# A nanobody against a GntR family regulator, substitution by substitution

The starting design was a 116-residue nanobody (VHH) that sat against a helix and the following loop of a GntR family DNA-binding transcriptional regulator from Alphaproteobacteria. All structures here were computed, and each effect came from comparing how a structure predictor rated the interfaces, so nothing was measured.

Target sequence (possibly one domain of the protein): MSASRETASHIADSLKSEMLSGDLAPGQRLGEAALAERFSVSRGPIRDALSRLVEIGIAVSVPNVGTRVREFTQSEARELYELRETLEAEAAGLAARRSNQVEKDALVSLTYVSEDRFGPGGQGTDNDFHLELARMSGNGLLLRLLSEQLYPQLMLLRIHSRNATGRLGKALNEHHGICDAVVSGDPELASILMRRHVQNSWKSFCDRMDYAGAAPKTKQGQLT

Starting nanobody: EVQLVESGGGLVQAGGSLRLSCAASGSIADARLVGWYRQAPGKQRVVVASITSSGGAGYSNSVKGRFTISRDNAKNTVYLQMNSLKPEDTAVYYCWLYFFSGISYWGQGTQVTVSS

Here is the predicted structure of the unmutated complex.
């Protein structure tokens, strides 16, 4: 890619991927000069790329300090989950009301996918199920808000909680219940079940975050 | 329009194995989900196995551990390896593609009969 707009876009995508894989840690400095050298470009495309990551909400720009990978406070994590609860419950309800049989078949297939190839914390498959519900809602604004802002932030938040065992199985079982409600065309049940699903996910996150913030790391390096 | 042709079905003794193939007339690389469904006599068509564009596979509880789905995007072909077959696996097996556009395609089906 030689066009400068395409260059800035590719840089942003590369950095986003590194953030969401954990290669760029939360709180890590994103220095313009170092990145310009790394990507063999001027500082302009780097500045544009970093601005995009700030707009998505996965980087923060601090005056006179620079840009760094966003690090969520417990309060910010709560706010993210409160918004997730509202938007995803609505998406599930709309999906039950608006989806056609082809979309319902796809959702059923997704409830059986169990991927050890998930991103950290099992986020890949979880996001696919939730993204499919957002698509099935028929609300393009809701889909865009979830896919372009909320879910990247959620994935970044989950880097701190790279222990997916136990809760992933419970999350997948909850997906079956939500799926049944959507397939049956029951918007109110789908919405309630999704709301409870997100609430359960928040409780599990709080348990891991409180332990990670209060206790030393285990000898295995795994946060529990 | 994409056409799907299943093959590899037939009669097999309980405990045996079969490998189903599904050849697509077009590219499956852009398919969001690729999978197998089955319909037993007098029953509703149900999902057996699916595989996402990222390679994640899922299986219904009744076949998990016995069946393996795979895809070969270069050949536009999907496979279902079925081991330790049981009489309750007797069904017509359908290949299915689902694209990001929301469009899906079904094959005509291939009969699998498992004798006791």

Numbering is sequential along each chain and follows no antibody scheme.

The nanobody's Leu33, Tyr37, Val47, Ser50, Trp96 and Tyr98 lined the target helix from Val102 to Leu110. Its CDR2 ran along the target loop, forming backbone hydrogen bonds with Tyr112 and Ser114. On the other side, its Arg32, Tyr98 and Phe100 reached the target's Asp128, Glu132 and Arg135, respectively. Each step was made on the running best, initially this design, and compared with it.

## The rim and the central helix

Step 1 changed Gly56 to Lys in CDR2 and Gly102 to Trp in CDR3, and the nanobody was predicted to bind worse. Like the glycines, both new residues only grazed the target, Lys56 around Val113 to Glu115 and Trp102 around Val102, Glu103 and Arg135. They added bulk without a firm contact, but neither could be blamed individually.

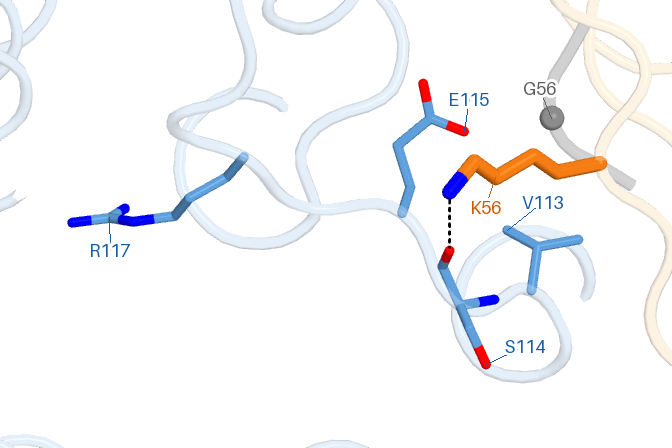
Gly56 to Lys beside target Val113, Ser114, Glu115 and Arg117, with the old side chain in gray, the new one in orange and target residues in blue. The close-ups each come from a single predicted structure, whose polar contacts are dashed; the discussion ignores those that don't recur across predictions.

With Ser50 to Asp in step 2, the modelled interaction got much weaker. This CDR2 serine had hydrogen-bonded to the backbone of target Ser109, and the variant could not be placed reliably. A carboxylate was probably hard to accommodate so close against the helix.

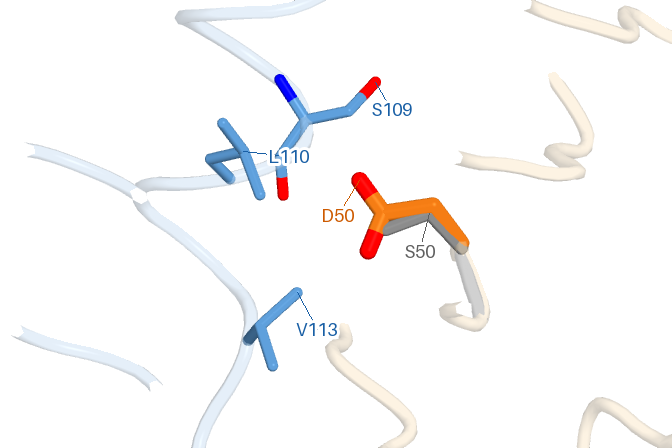
Ser50 to Asp, overlaid on the earlier pose, with target Ser109, Leu110 and Val113.

Step 3, Leu33 to Phe in CDR1, was predicted to bind far worse. Leucine had rested against target Ala106 and Leu110, whereas phenylalanine left the binding mode uncertain. Both are hydrophobic, so the size and shape of the ring were the likely problem.

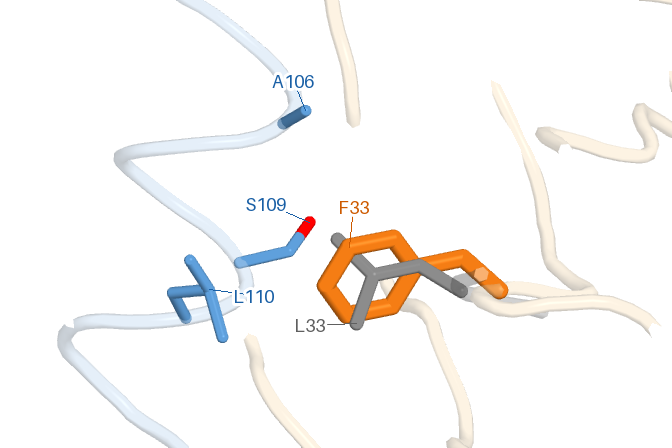
Leu33 to Phe near target Ala106, Ser109 and Leu110.

## Along the target loop

Step 4 paired Gly56 to Asp with Phe99 to Met and left predicted binding about the same. Asp56 only brushed target Val113 and Arg117, forming no salt bridge. In CDR3, Phe99 had skimmed target Arg135, and methionine made no consistent contact. Little seemed to be gained or lost at either position.

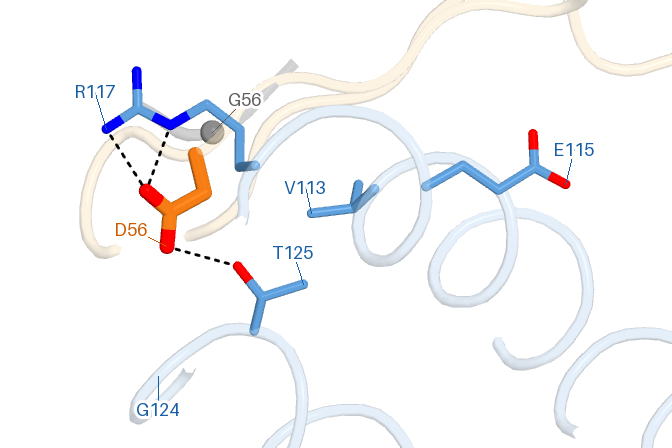
Gly56 to Asp with target Val113, Glu115, Arg117, Gly124 and Thr125.

Tyr59 to Arg, in step 5, also made no real difference to the modelled interaction. The backbone hydrogen bond between this CDR2 position and target Tyr112 dwindled to a light touch, which suggested that the interface did not depend on it.

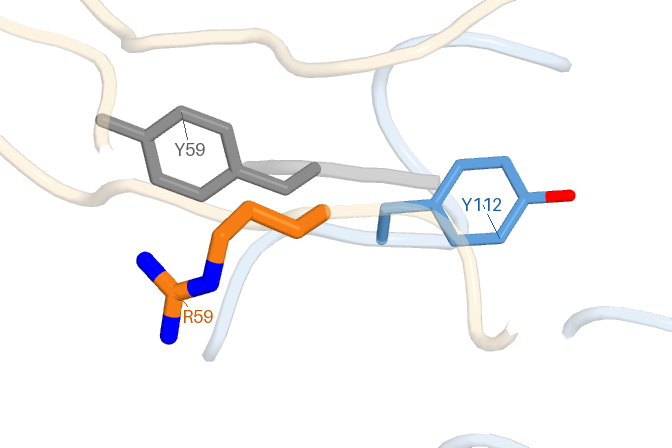
Tyr59 to Arg beside target Tyr112.

## CDR3 and the helix face

Step 6 changed Tyr98 to Trp in CDR3, and the modelled interaction weakened sharply. Tyrosine had lain against target Val102 and Ala106 while hydrogen-bonding to Glu132. No dependable pose emerged with tryptophan, which is aromatic too but larger and without the hydroxyl.

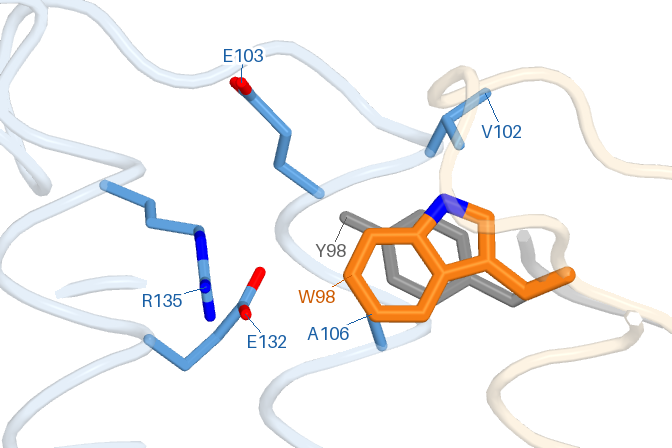
Tyr98 to Trp among target Val102, Glu103, Ala106, Glu132 and Arg135.

In step 7, Ser50 to Arg was predicted to bind much worse. A long cation replaced the small residue bonded to target Ser109, and the placement became unreliable. Since both charges had now fared badly here, lack of room or the cost of burying a charge seemed likelier than a preference for either sign.

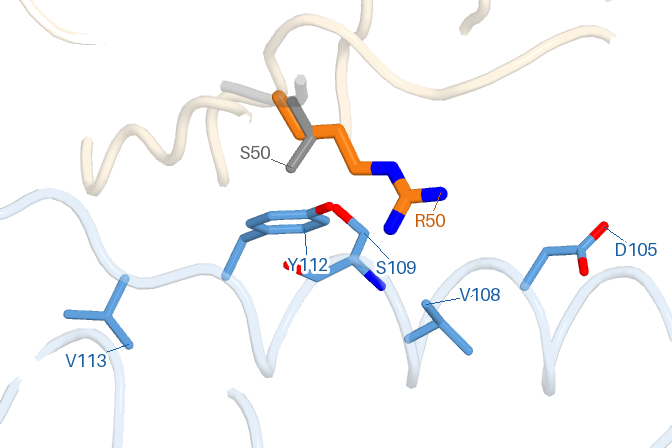
Ser50 to Arg with target Asp105, Val108, Ser109, Tyr112 and Val113.

Tyr98 to Glu made the modelled interaction far weaker in step 8, and no convincing complex was found. The substitution removed the ring that had covered target Val102 and Ala106, and probably set a negative charge near target Glu132.

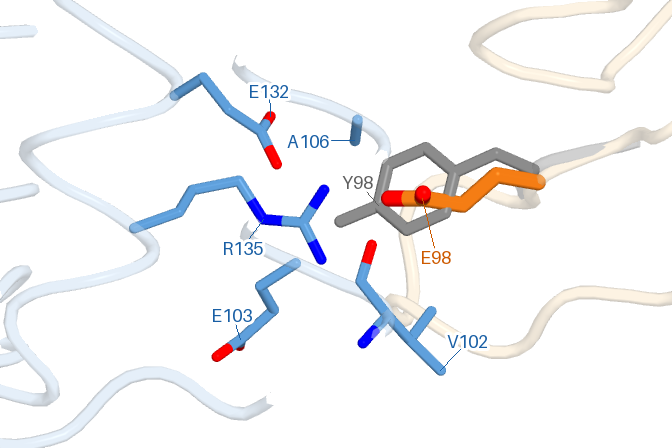
Tyr98 to Glu, overlaid on the earlier pose, with target Val102, Glu103, Ala106, Glu132 and Arg135.

Step 9 combined Phe99 to Lys with Phe100 to Tyr, and predicted binding was essentially unchanged. Lys99 found no lasting partner. Phe100 had made a backbone hydrogen bond to target Arg135, while Tyr100 instead brushed Asp126 and Asn127. The contacts did not explain why losing that bond cost so little.

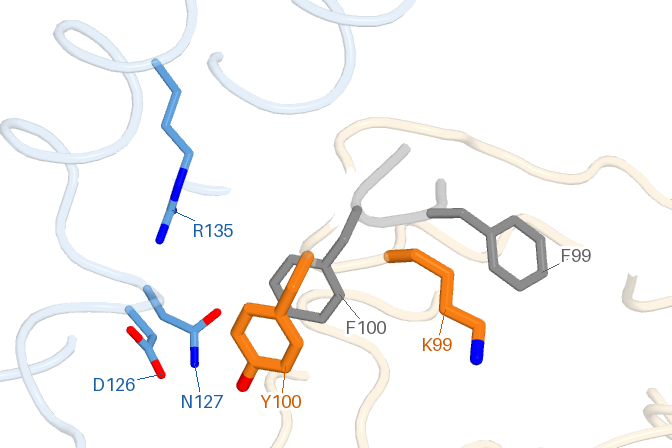
Phe100 to Tyr and Phe99 to Lys with target Asp126, Asn127 and Arg135.

## CDR1 and its neighbours

Step 10 introduced Leu33 to Ile and Gly56 to Ile, and the design was predicted to bind better. Ile33 kept leucine's partners, target Ala106 and Leu110, while Ile56 settled against target Thr125, a firmer contact than glycine had made.

The framework contacts shifted too. The nanobody's Tyr37 gave up its hydrogen bond to target Ser109 and engaged Asp105 more closely, Val47 gained a backbone hydrogen bond to target Tyr112, and Trp96 lost contact with Ser109. The isoleucines may have reseated the nanobody slightly, though this step could not divide the credit. Both were carried forward in the new running best.

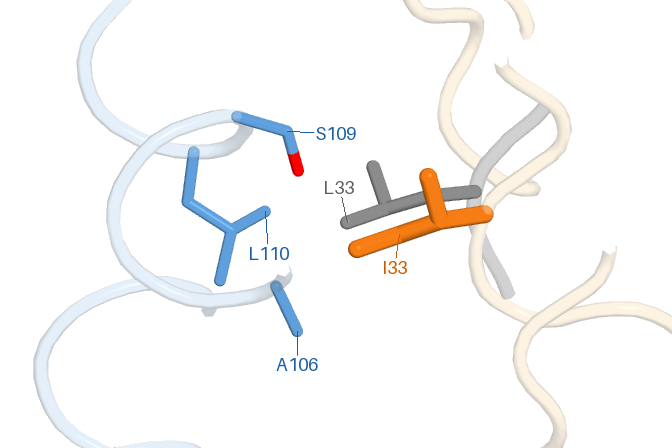
Leu33 to Ile against target Ala106, Ser109 and Leu110.

The modelled interaction got stronger when step 11 changed Arg32 to Tyr. In the running best, this CDR1 arginine had formed a hydrogen bond to the backbone of target Asp128 and a salt bridge with Glu132. Tyrosine kept the hydrogen bond and lay against Glu132, while the nanobody's Phe100 gained packing against target Arg135 and Leu143. Exposed salt bridges often contribute little, and closer packing plausibly outweighed this one. Tyr32 was kept.

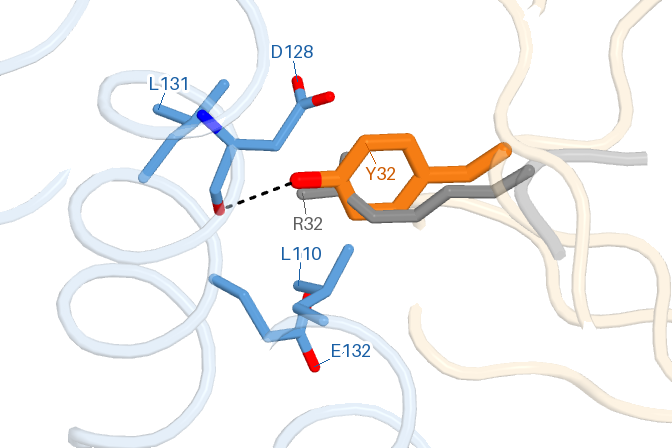
Arg32 to Tyr with target Leu110, Asp128, Leu131 and Glu132.

Step 12, Tyr32 to Phe together with Ser50 to Asp, was predicted to bind far worse and gave no trustworthy pose. Phenylalanine lacked the hydroxyl available for bonding to target Asp128, and aspartate replaced a serine that now lay lightly against target Ser109. Asp50 alone had been very damaging earlier, so this said little about Phe32.

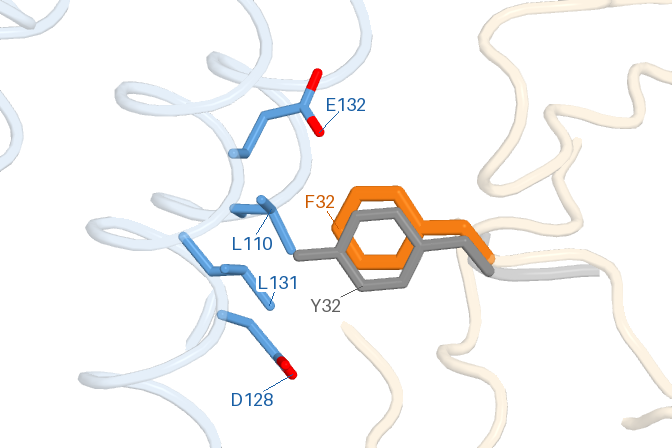
Tyr32 to Phe, overlaid on the earlier pose, with target Leu110, Asp128, Leu131 and Glu132.

## The middle of the interface

Step 13 took Tyr98 to Ser, and the modelled interaction became much weaker. By then the tyrosine contacted target Val102, Glu103, Ala106 and Glu132, and hydrogen-bonded to Glu132 and Arg135. With serine the complex was poorly defined, presumably because a hydroxyl on so short a side chain could neither reach those partners nor fill the space.

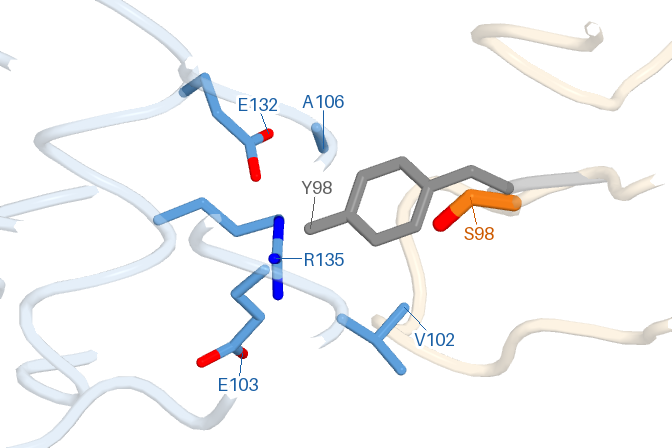
Tyr98 to Ser, overlaid on the earlier pose, with target Val102, Glu103, Ala106, Glu132 and Arg135.

Reverting Ile33 to Leu in step 14 gave a design predicted to bind far worse. Isoleucine had sat against target Ala106 and Leu110, and the leucine variant had no settled placement. Leucine had reached the same residues in the starting design, so the contacts did not explain the drop. Perhaps isoleucine's branching near the backbone mattered more with Tyr32 and Ile56 present.

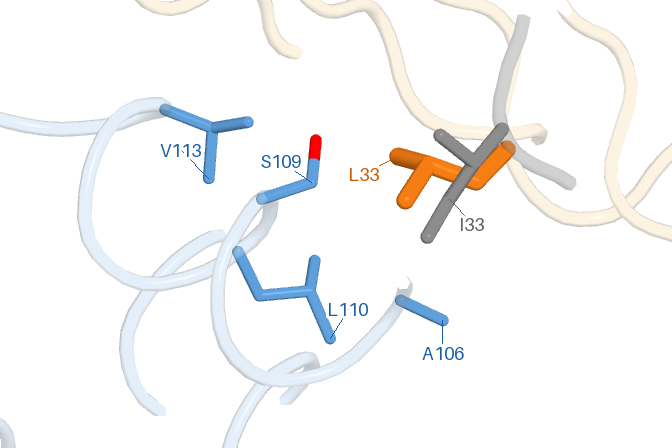
Ile33 to Leu with target Ala106, Ser109, Leu110 and Val113.

Ser50 to Lys, in step 15, greatly weakened the modelled interaction and left the pose unresolved. Although serine made only slight contact with target Ser109, all three larger, charged replacements had been costly. Its value may have lain in being small and neutral.

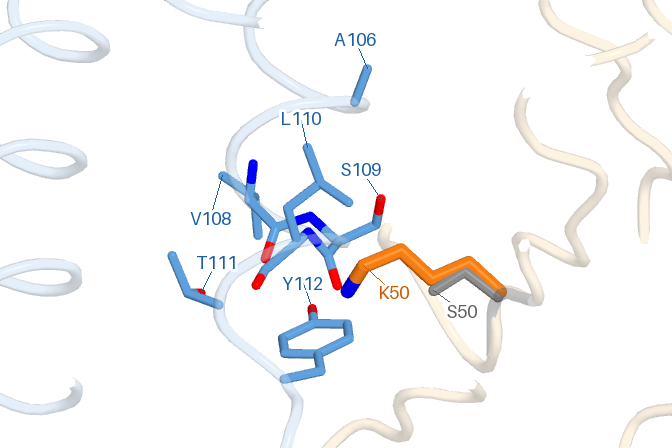
Ser50 to Lys, overlaid on the earlier pose, with target Ala106, Val108, Ser109, Leu110, Thr111 and Tyr112.

## CDR3 around target Arg135

Step 16 made Tyr98 to Trp and Phe100 to Leu, a pair predicted to bind much worse. The tyrosine with hydrogen bonds to target Glu132 and Arg135 was gone, as was the ring touching target Leu131, Arg135 and Leu143, and no reliable arrangement remained. Trp98 alone had already had a similar effect, so the role of Leu100 was unclear.

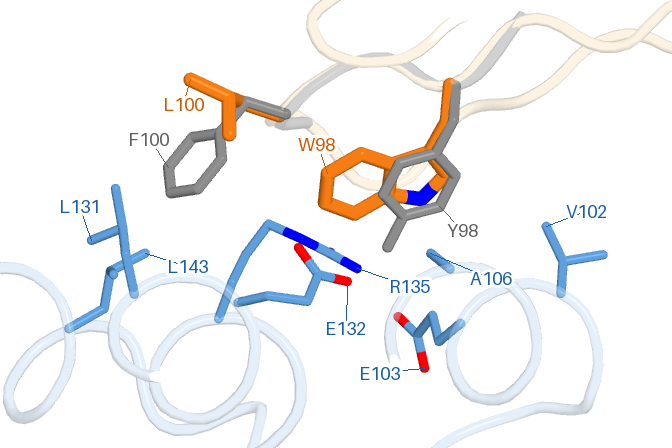
Tyr98 to Trp and Phe100 to Leu, overlaid on the earlier pose, with target Val102, Glu103, Ala106, Leu131, Glu132, Arg135 and Leu143.

With Phe100 to Ile alone in step 17, the modelled interaction got far weaker. Isoleucine still touched target Arg135 but lost the backbone hydrogen bond to it and the contacts with Leu131 and Leu143. Elsewhere, the nanobody's Tyr32 came away from target Glu132 and Val47 lost its bond to Tyr112, while Ala57 regained one to Ser114. An aromatic ring's reach appeared to matter, consistent with tyrosine having been tolerated earlier.

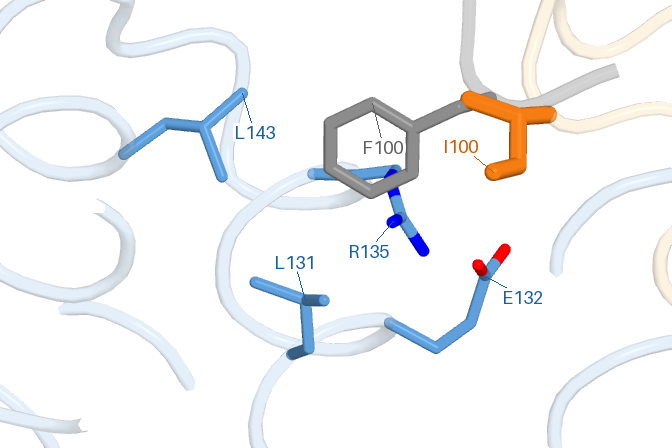
Phe100 to Ile with target Leu131, Glu132, Arg135 and Leu143.

Step 18 changed the nanobody's Gly102 to Tyr, and it was predicted to bind better. Glycine had scarcely reached target Arg135, whereas tyrosine lay against Glu103 and Arg135 and hydrogen-bonded to the Arg135 backbone. Elsewhere, Tyr32 moved its hydrogen bond from the backbone of target Asp128 to the side chain and lost contact with Glu132, while Val47 gained contact with target Val108.

A ring tipped with a hydroxyl seemed to suit this polar edge. Tryptophan had only grazed it in step 1, though alongside another substitution and in a different background. Tyr102 was kept.

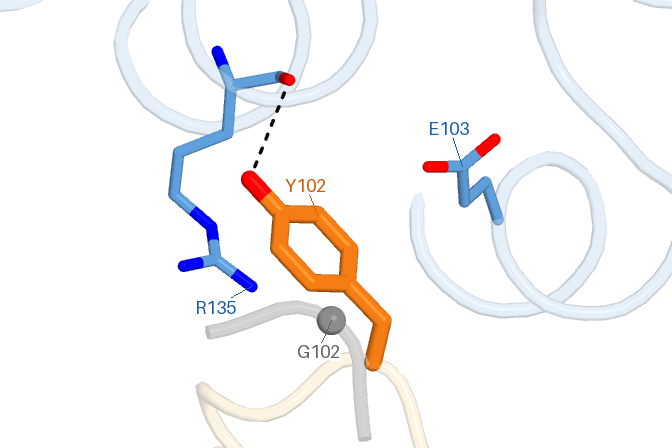
Gly102 to Tyr against target Glu103 and Arg135.

## The whole interface

The step 18 design was the best overall, carrying Arg32 to Tyr, Leu33 to Ile, Gly56 to Ile and Gly102 to Tyr. It was predicted to bind far better than the starting nanobody, with a confidently modelled interface.

Final nanobody: EVQLVESGGGLVQAGGSLRLSCAASGSIADAYIVGWYRQAPGKQRVVVASITSSGIAGYSNSVKGRFTISRDNAKNTVYLQMNSLKPEDTAVYYCWLYFFSYISYWGQGTQVTVSS

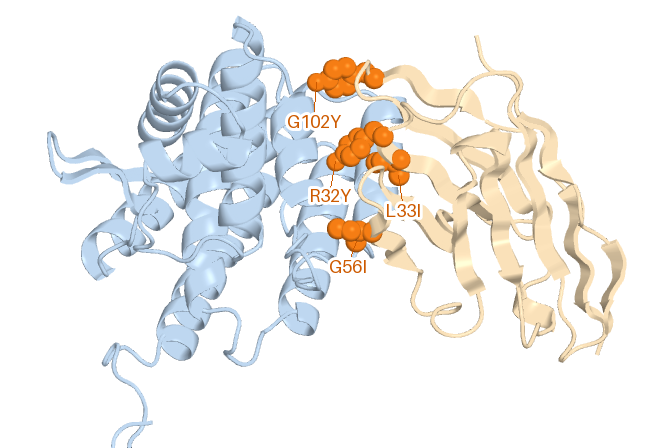
The final complex, with the target in pale blue, the nanobody in pale orange and the side chains that differ from the start as orange spheres.

Against the target's central helix, the predictions favored a close fit: Ile at nanobody position 33, a small neutral Ser at 50, and Tyr at 98 spanning target Val102 and Ala106 to reach Glu132 and Arg135. The nanobody's Tyr37, Val47 and Trp96 also lined this helix but were never varied.

Around the target's Glu103, Asp128 and Arg135, they favored aromatic residues, with hydrogen-bonding tyrosines at nanobody positions 32 and 102 and Phe at 100. Ile56 added contact with target Val113 and Thr125, although it was never tested alone, and nanobody positions 59 and 99 looked tolerant.

The substitutions the predictions argued against were charged residues at 50, Trp, Glu or Ser at 98, Ile at 100, and Phe at 33, where even Leu was disfavored once Tyr32 and Ile56 were in place.